Fitting a nanobody to an acidic helical surface

How does a binder grip a surface where greasy side chains sit between negative charges? Hydrophobic groups favor burial, while a carboxylate is costly to cover unless it receives a hydrogen bond or a countercharge. That is the problem posed by this largely helical site on a DUF1801 domain-containing protein from an unclassified Virgibacillus.

The target sequence is: MYGQKTQETDNSVIEFIENGESIERREEAYMLIDVFSEVTGYDPKMWRTGIIGFGKYNYYFPSGHEGEAPLVGFSPRKAKIGLYIEVEDIQCGELLKQLGPYTVGKYCMYINKVEDIHLDTLKAVVKRSVANLQEKHPHGD

The starting binder, a nanobody, is: QVQLQESGGGLVQPGGSLRLSCAASGTISSSNAMGWYRQAPGKERELVASIPSADITLYAESVEGRFTISRDNVKNTLYLQMNSLKPEDTAMYYCRDFWSKSWGQGTQVTVSS

Backbone model:
Amino acid sequence: MYGQKTQETDNSVIEFIENGESIERREEAYMLIDVFSEVTGYDPKMWRTGIIGFGKYNYYFPSGHEGEAPLVGFSPRKAKIGLYIEVEDIQCGELLKQLGPYTVGKYCMYINKVEDIHLDTLKAVVKRSVANLQEKHPHGD
Amino acid sequence: QVQLQESGGGLVQPGGSLRLSCAASGTISSSNAMGWYRQAPGKERELVASIPSADITLYAESVEGRFTISRDNVKNTLYLQMNSLKPEDTAMYYCRDFWSKSWGQGTQVTVSS
Repeated sequence: MYGQKTQETDNSVIEFIENGESIERREEAYMLIDVFSEVTGYDPKMWRTGIIGFGKYNYYFPSGHEGEAPLVGFSPRKAKIGLYIEVEDIQCGELLKQLGPYTVGKYCMYINKVEDIHLDTLKAVVKRSVANLQEKHPHGD
Repeated sequence: QVQLQESGGGLVQPGGSLRLSCAASGTISSSNAMGWYRQAPGKERELVASIPSADITLYAESVEGRFTISRDNVKNTLYLQMNSLKPEDTAMYYCRDFWSKSWGQGTQVTVSS
């Protein structure tokens, strides 16, 4: 999911949203900040990869180098919104069927609009994913 | 659905202050993601300030340092404190709930000598 250049930064989340987004995309970013901060208890942080991330955890590359990644995050891109939620190990198949329309990319799920998805389902998937990652990576605050 | 009612607008001299209120009623999935827009005559609505979460606020460059957005989650009321008002702040001000996509009816702010 993440490369060696993935890093949490001190860059302003609010400046990122306001400098690069249409009015509708800006509103969607604030809605996702609301959801992800509520479910995770973390404040949003900018990551080098253009992800607005919540929490973080450490992992090891096959080379042995250590990397870091957000527990969950999103990227409010012009055409689509990327949702960075780890789902492989949490058996979310039935929940994901209830989420609404999405496609799967190389590193994330994509949705067209926040209004197209079922928010209680998103919260449940995020909660399950974050809990699984924290159990696997107890040093990821 | 969410119903929004703005109040607190009026006529004020340049340099003056006003406090806008927006009472929200109905069911709000997460009451944190709201904002204030304004629309001057002949112009499009523009975001003035938003509060996407309890600890995060955002301001348009033209009002930063002069306006303060806040929320009382017990009363489900959004506020906009407007200080050092300028004639270019004259507009109809609208409350917006991002989740329900609801607008209020607006409250007029007029800044003139």

Every structure and binding outcome here comes from computation, not measurement. Residues are numbered sequentially along each chain, without an antibody numbering scheme.

In the starting model, the binder's Leu47, Pro52, Leu58 and Phe98 gather around target Tyr30. Binder Tyr37 and Arg96 engage target Glu27, while binder Ala33 and Trp99 meet target Asp34. Each mutant is made from, and compared with, the best design so far, which we call the incumbent.

Q: Is the Ser50Asp mutant predicted to bind less well than the incumbent?

A: Yes, far less well. Binder Ser50, in CDR2, only grazes target Tyr30, and with aspartate there the model cannot place the binder reliably. A likely reason is that a charge beside this aromatic ring gives up water without finding a partner. Ser50 stays.

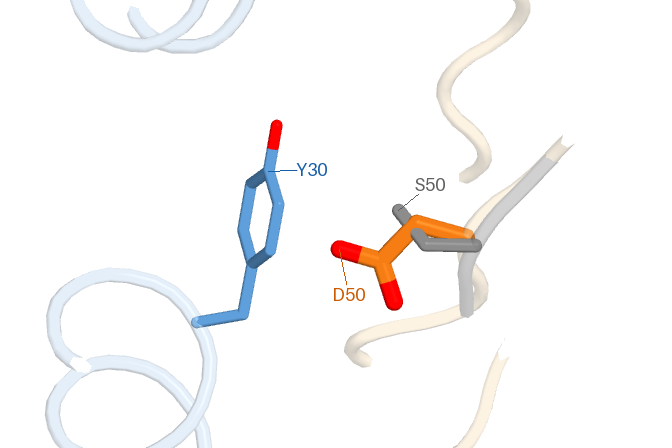
Ser50Asp near target Tyr30, with the mutant laid onto the earlier pose, the old side chain gray, the new one orange and target residues blue. In every panel, a dashed line is a polar contact in that particular model; a bond that most other predictions lack is treated as absent in the text.

Q: Does Trp99Val leave the target more firmly bound in the model?

A: No, much less firmly. In CDR3, Trp99 lies against target Met31, Val35, Val114 and Leu119 and hydrogen-bonds to Asp34. The mutant has no dependable pose. Valine lacks both the reach of the indole ring and its NH donor, and either loss could matter. We keep tryptophan.

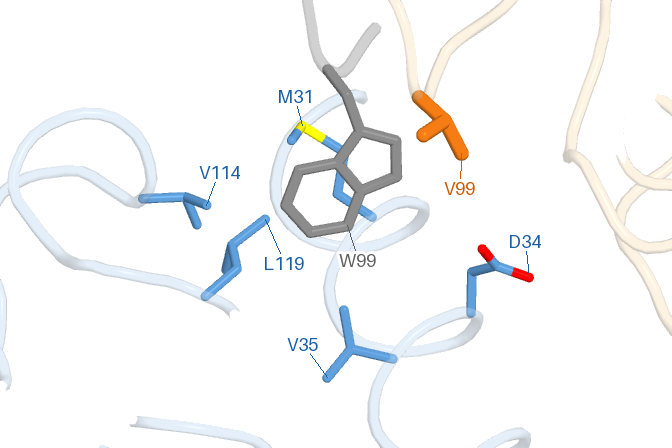
Trp99Val with target Met31, Asp34, Val35, Val114 and Leu119.

Q: How should we categorise Tyr59Asp + Phe98Tyr: predicted to enhance affinity, reduce it or leave it alone?

A: Predicted to enhance it, so both changes enter the incumbent. In CDR2, Tyr59 has no lasting contact, and Asp59 just brushes target Ile14. In CDR3, Tyr98 covers target Glu27, Tyr30 and Met31 as phenylalanine does. Binder Ser50 settles against target Tyr30, while binder Tyr37 loses its hydrogen bond to Glu27. These contacts do not clearly explain the gain, and neither change can claim it alone.

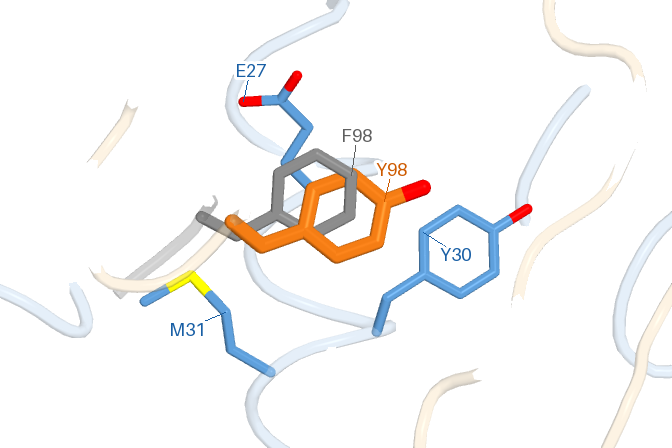
Phe98Tyr with target Glu27, Tyr30 and Met31.

Q: Is Ser53Asn a predicted upgrade?

A: Yes, an upgrade, and we carry it forward. Ser53, in CDR2, only skims target Asp34 and Ser37, whereas Asn53 hydrogen-bonds to Ser37. The longer amide plausibly bridges a gap that serine cannot. Nearby, binder Pro52 gains contact with target Asp34, and binder Ile56 trades target Asp43 for Ile33.

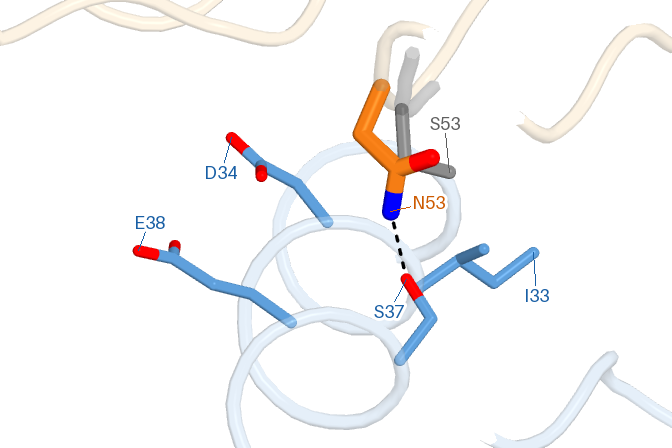
Ser53Asn with target Ile33, Asp34, Ser37 and Glu38.

Q: If we swap in Pro52Ile, does the modelled hold on the target differ?

A: Yes, it loosens greatly, so proline stays. Pro52 rests on target Ile33 and Asp34, and isoleucine adds Tyr30. But the binder's Ser50 leaves target Tyr30, its Ile56 leaves Ile33, and its Asn53 loses the bond to Ser37. One residue can touch more while its loop as a whole apparently fits worse.

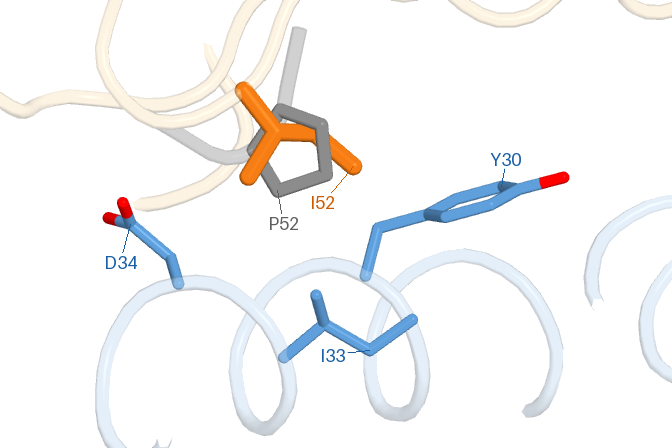
Pro52Ile with target Tyr30, Ile33 and Asp34.

Q: Suppose Pro52Phe is introduced. What happens to predicted binding?

A: It improves, and this mutant becomes the incumbent. Phenylalanine touches target Tyr30, Ile33 and Asp34, just as isoleucine does, and the same neighboring contacts disappear. This time, though, binder Asn53 finds new partners, hydrogen-bonding to target Asp34 through both side chain and backbone and lying against Glu38. We can infer that the flat ring seats the loop in a way that branched isoleucine does not.

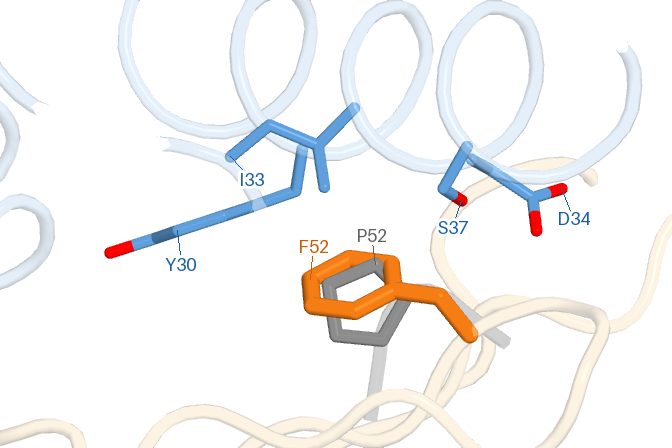
Pro52Phe with target Tyr30, Ile33, Asp34 and Ser37.

Q: Is the Ala33Met mutant expected to bind less well than the incumbent?

A: Yes, by a wide margin. Ala33, in CDR1, sits against target Asp34, and methionine yields no trustworthy arrangement of the complex. There is probably little room beyond a methyl group where the binder comes this close to the helix. Alanine remains.

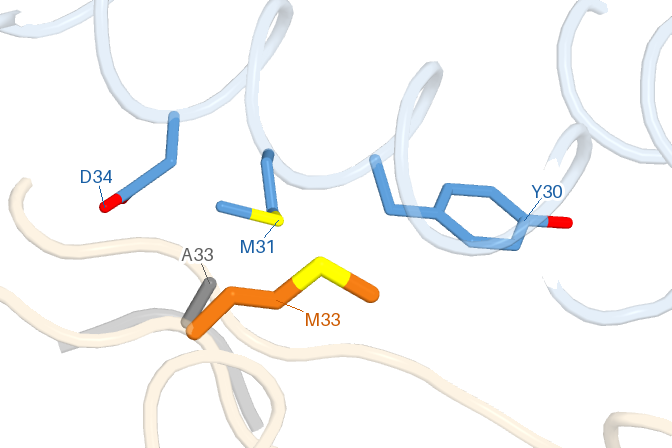
Ala33Met with target Tyr30, Met31 and Asp34.

Q: Would you expect Phe52Val + Leu58His to leave the target more firmly bound?

A: No, the prediction is far weaker, and both are dropped. In the incumbent, Phe52 covers target Tyr30, Ile33 and Asp34, while Leu58, also in CDR2, meets Val13, Ile14 and Pro44. The mutant finds no convincing pose. Valine removes an aromatic surface and histidine brings polarity to a greasy patch, but we cannot divide the blame.

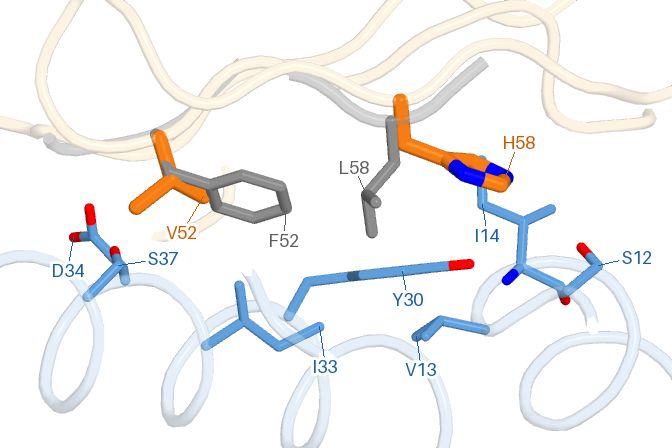
Phe52Val + Leu58His laid onto the earlier pose, with target Val13, Ile14, Tyr30, Ile33 and Asp34.

Q: Where does Ala54Lys + Tyr98Phe fall in predicted affinity: enhancing, reducing or neutral?

A: Enhancing, and both are kept. Ala54, in CDR2, has no consistent contact, but Lys54 hydrogen-bonds to the backbone of target Glu38, and its charge should suit this acidic region. The restored Phe98 touches target Glu27 and Tyr30 as tyrosine does. Binder Tyr37 regains its bond to Glu27, and binder Ile56 picks up target Gly41 and Pro44. Either change, or both, may be responsible.

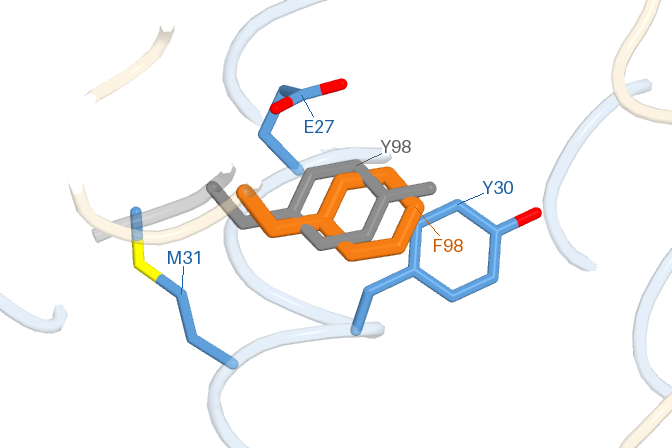
Tyr98Phe with target Glu27, Tyr30 and Met31.

Q: Does the model rate Asn32Asp + Arg96Glu an upgrade?

A: No, a severe downgrade, so neither is adopted. Asn32, in CDR1, makes a backbone hydrogen bond with target Asp34, and Arg96, in CDR3, forms a salt bridge with Glu27. The mutant cannot be placed with confidence. Each change sets an acid near a target acid, so repulsion is a natural explanation, though neither is tested alone.

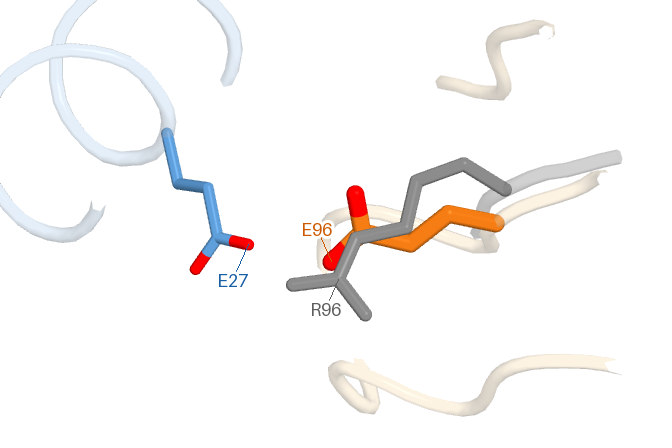
Arg96Glu with target Glu27.

Q: With Asn32Ile + Leu58Met swapped in, is the binder predicted to hold on any differently?

A: Yes, it loses some hold, and the incumbent stands. Ile32 only grazes target Asp34, without the backbone bond of Asn32. Met58 keeps leucine's partners, target Val13, Ile14 and Pro44. Binder Tyr37 loses its bond to target Glu27, and binder Lys54 touches Glu38 without bonding to its backbone. The lost hydrogen bonds may explain the decline, whichever change causes them.

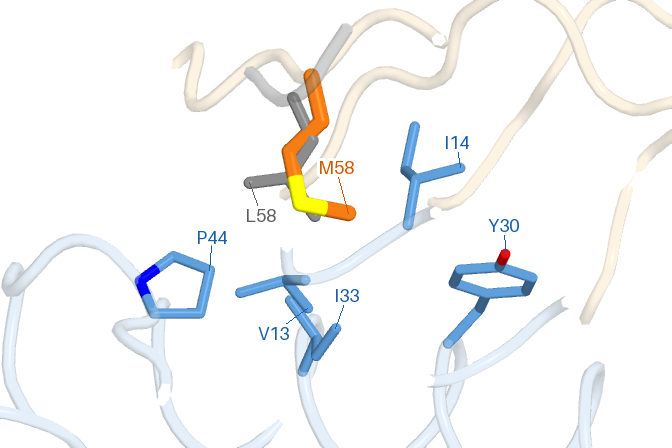
Leu58Met with target Val13, Ile14, Tyr30, Ile33 and Pro44.

Q: Suppose we introduce Asn53Lys + Asp59Tyr. What becomes of the computed binding?

A: It changes little, so we keep the incumbent. Lys53 retains the backbone bond to target Asp34 and the contact with Glu38, and replaces asparagine's side-chain hydrogen bond with a salt bridge to Asp34. Tyr59 brushes target Ile14 as aspartate does. Binder Asn32, however, loses its backbone bond to Asp34. Gains and losses may cancel, so a new salt bridge is no guarantee of progress.

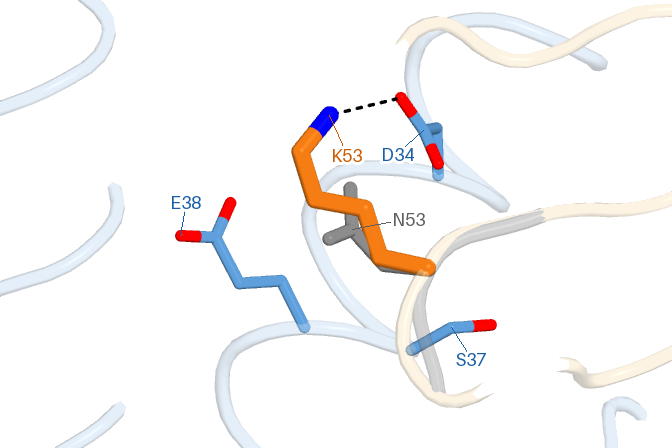
Asn53Lys with target Asp34, Ser37 and Glu38.

Q: Is the Leu58Val mutant predicted to bind less well than the incumbent?

A: Yes, much less well, and leucine stays. Leu58 reaches target Val13, Ile14 and Pro44, while Val58 meets Ile14 and Glu18 in a shifted pose. Binder Leu47 comes away from target Ile14 and Tyr30. Binder Ala33 trades packing on target Asp34 for a backbone bond to it and contact with Tyr30, and binder Tyr37 finds target Ile23. Valine seems too short to preserve the earlier fit, and the new contacts do not compensate.

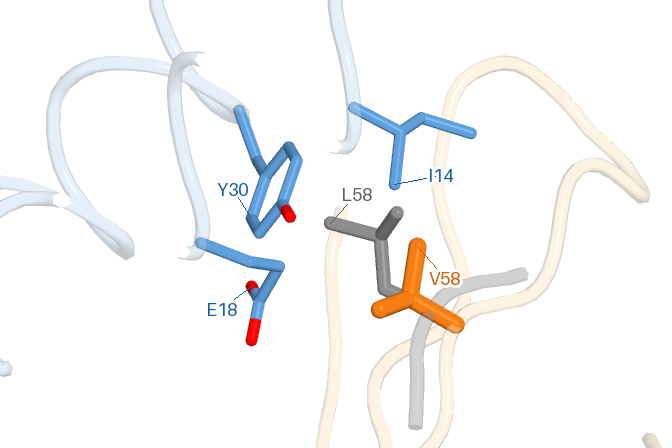
Leu58Val with target Ile14, Glu18 and Tyr30, the old binder laid onto the new pose.

Q: Does Ser31Asn + Lys101Glu give a firmer predicted grip on the target?

A: No, a far weaker one, and both are set aside. Ser31, in CDR1, skims target Asp34, and Asn31 adds only glancing contact with Glu38, Leu119 and Lys123. Lys101, in CDR3, forms a salt bridge with target Glu115 in the starting design but by now only grazes Met31, and Glu101 has no stable contact. Binder Ala33 gains a backbone bond to target Asp34, while binder Tyr37 loses its bond to Glu27. These small shifts hardly explain so large a drop, though charge reversal near an acidic surface may contribute.

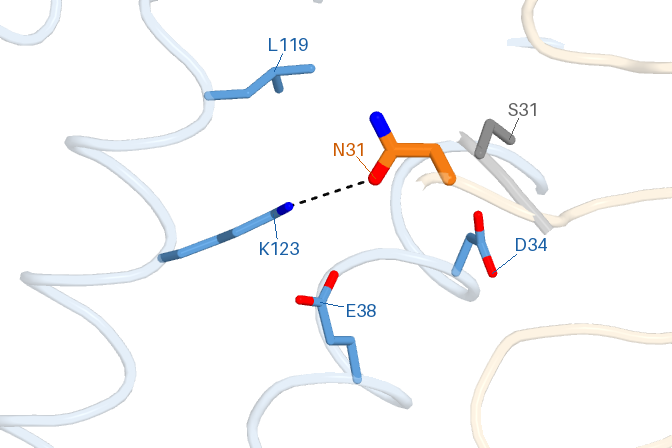
Ser31Asn with target Asp34, Glu38, Leu119 and Lys123.

Q: How would you class the predicted effect of Phe52Trp on affinity: enhancing, reducing or neutral?

A: Strongly reducing, so phenylalanine stays. Phe52 fits against target Tyr30, Ile33 and Asp34, but tryptophan gives no reliable pose. The double ring is probably too large. With isoleucine also faring poorly, this position appears to select for shape more than for hydrophobicity alone.

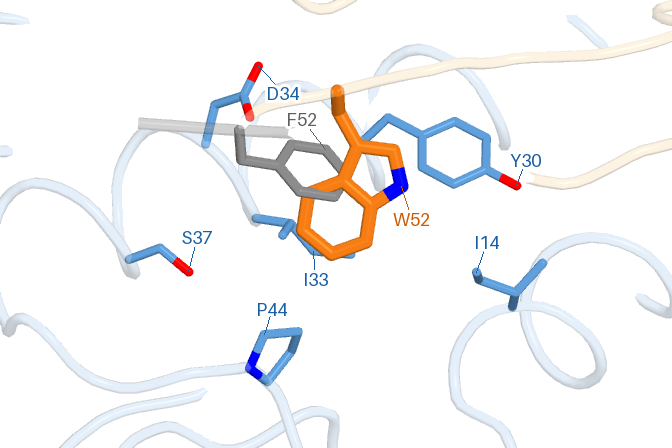
Phe52Trp with target Ile14, Tyr30, Ile33, Asp34, Ser37 and Pro44.

The best design overall is the one reached with Ala54Lys + Tyr98Phe. It differs from the start by Pro52Phe + Ser53Asn + Ala54Lys + Tyr59Asp, all in CDR2, and is predicted to bind far better, with a confidently modelled interface.

Its sequence is: QVQLQESGGGLVQPGGSLRLSCAASGTISSSNAMGWYRQAPGKERELVASIFNKDITLDAESVEGRFTISRDNVKNTLYLQMNSLKPEDTAMYYCRDFWSKSWGQGTQVTVSS

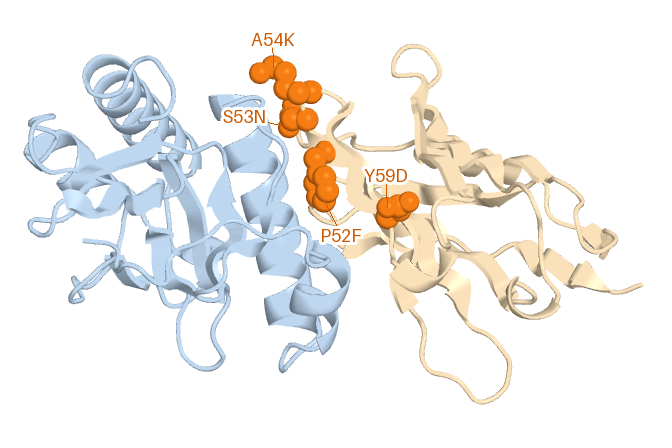
The whole final complex, with the target pale blue, the binder pale orange and the side chains that differ from the start as orange spheres.

So what does this target want? The predictions favor hydrophobic side chains of well-matched shape: phenylalanine at binder position 52 against target Tyr30 and Ile33, leucine at 58 against Val13, Ile14 and Pro44, and tryptophan at 99 against Met31, Val35 and Leu119. Binder Leu47, Ile56 and Phe98 complete that cover, and position 33 is best left small.

Around this packing, the favored design gives the target's acids partners. Binder Arg96 and Tyr37 serve Glu27, binder Asn32, Asn53 and Trp99 serve Asp34, and binder Lys54 reaches the backbone of Glu38. The predictions argue against aspartate at binder position 50, valine at 58 or 99, methionine at 33, and isoleucine or tryptophan at 52. They also counsel caution with acids at 32, 96 and 101, although that evidence comes only from paired changes.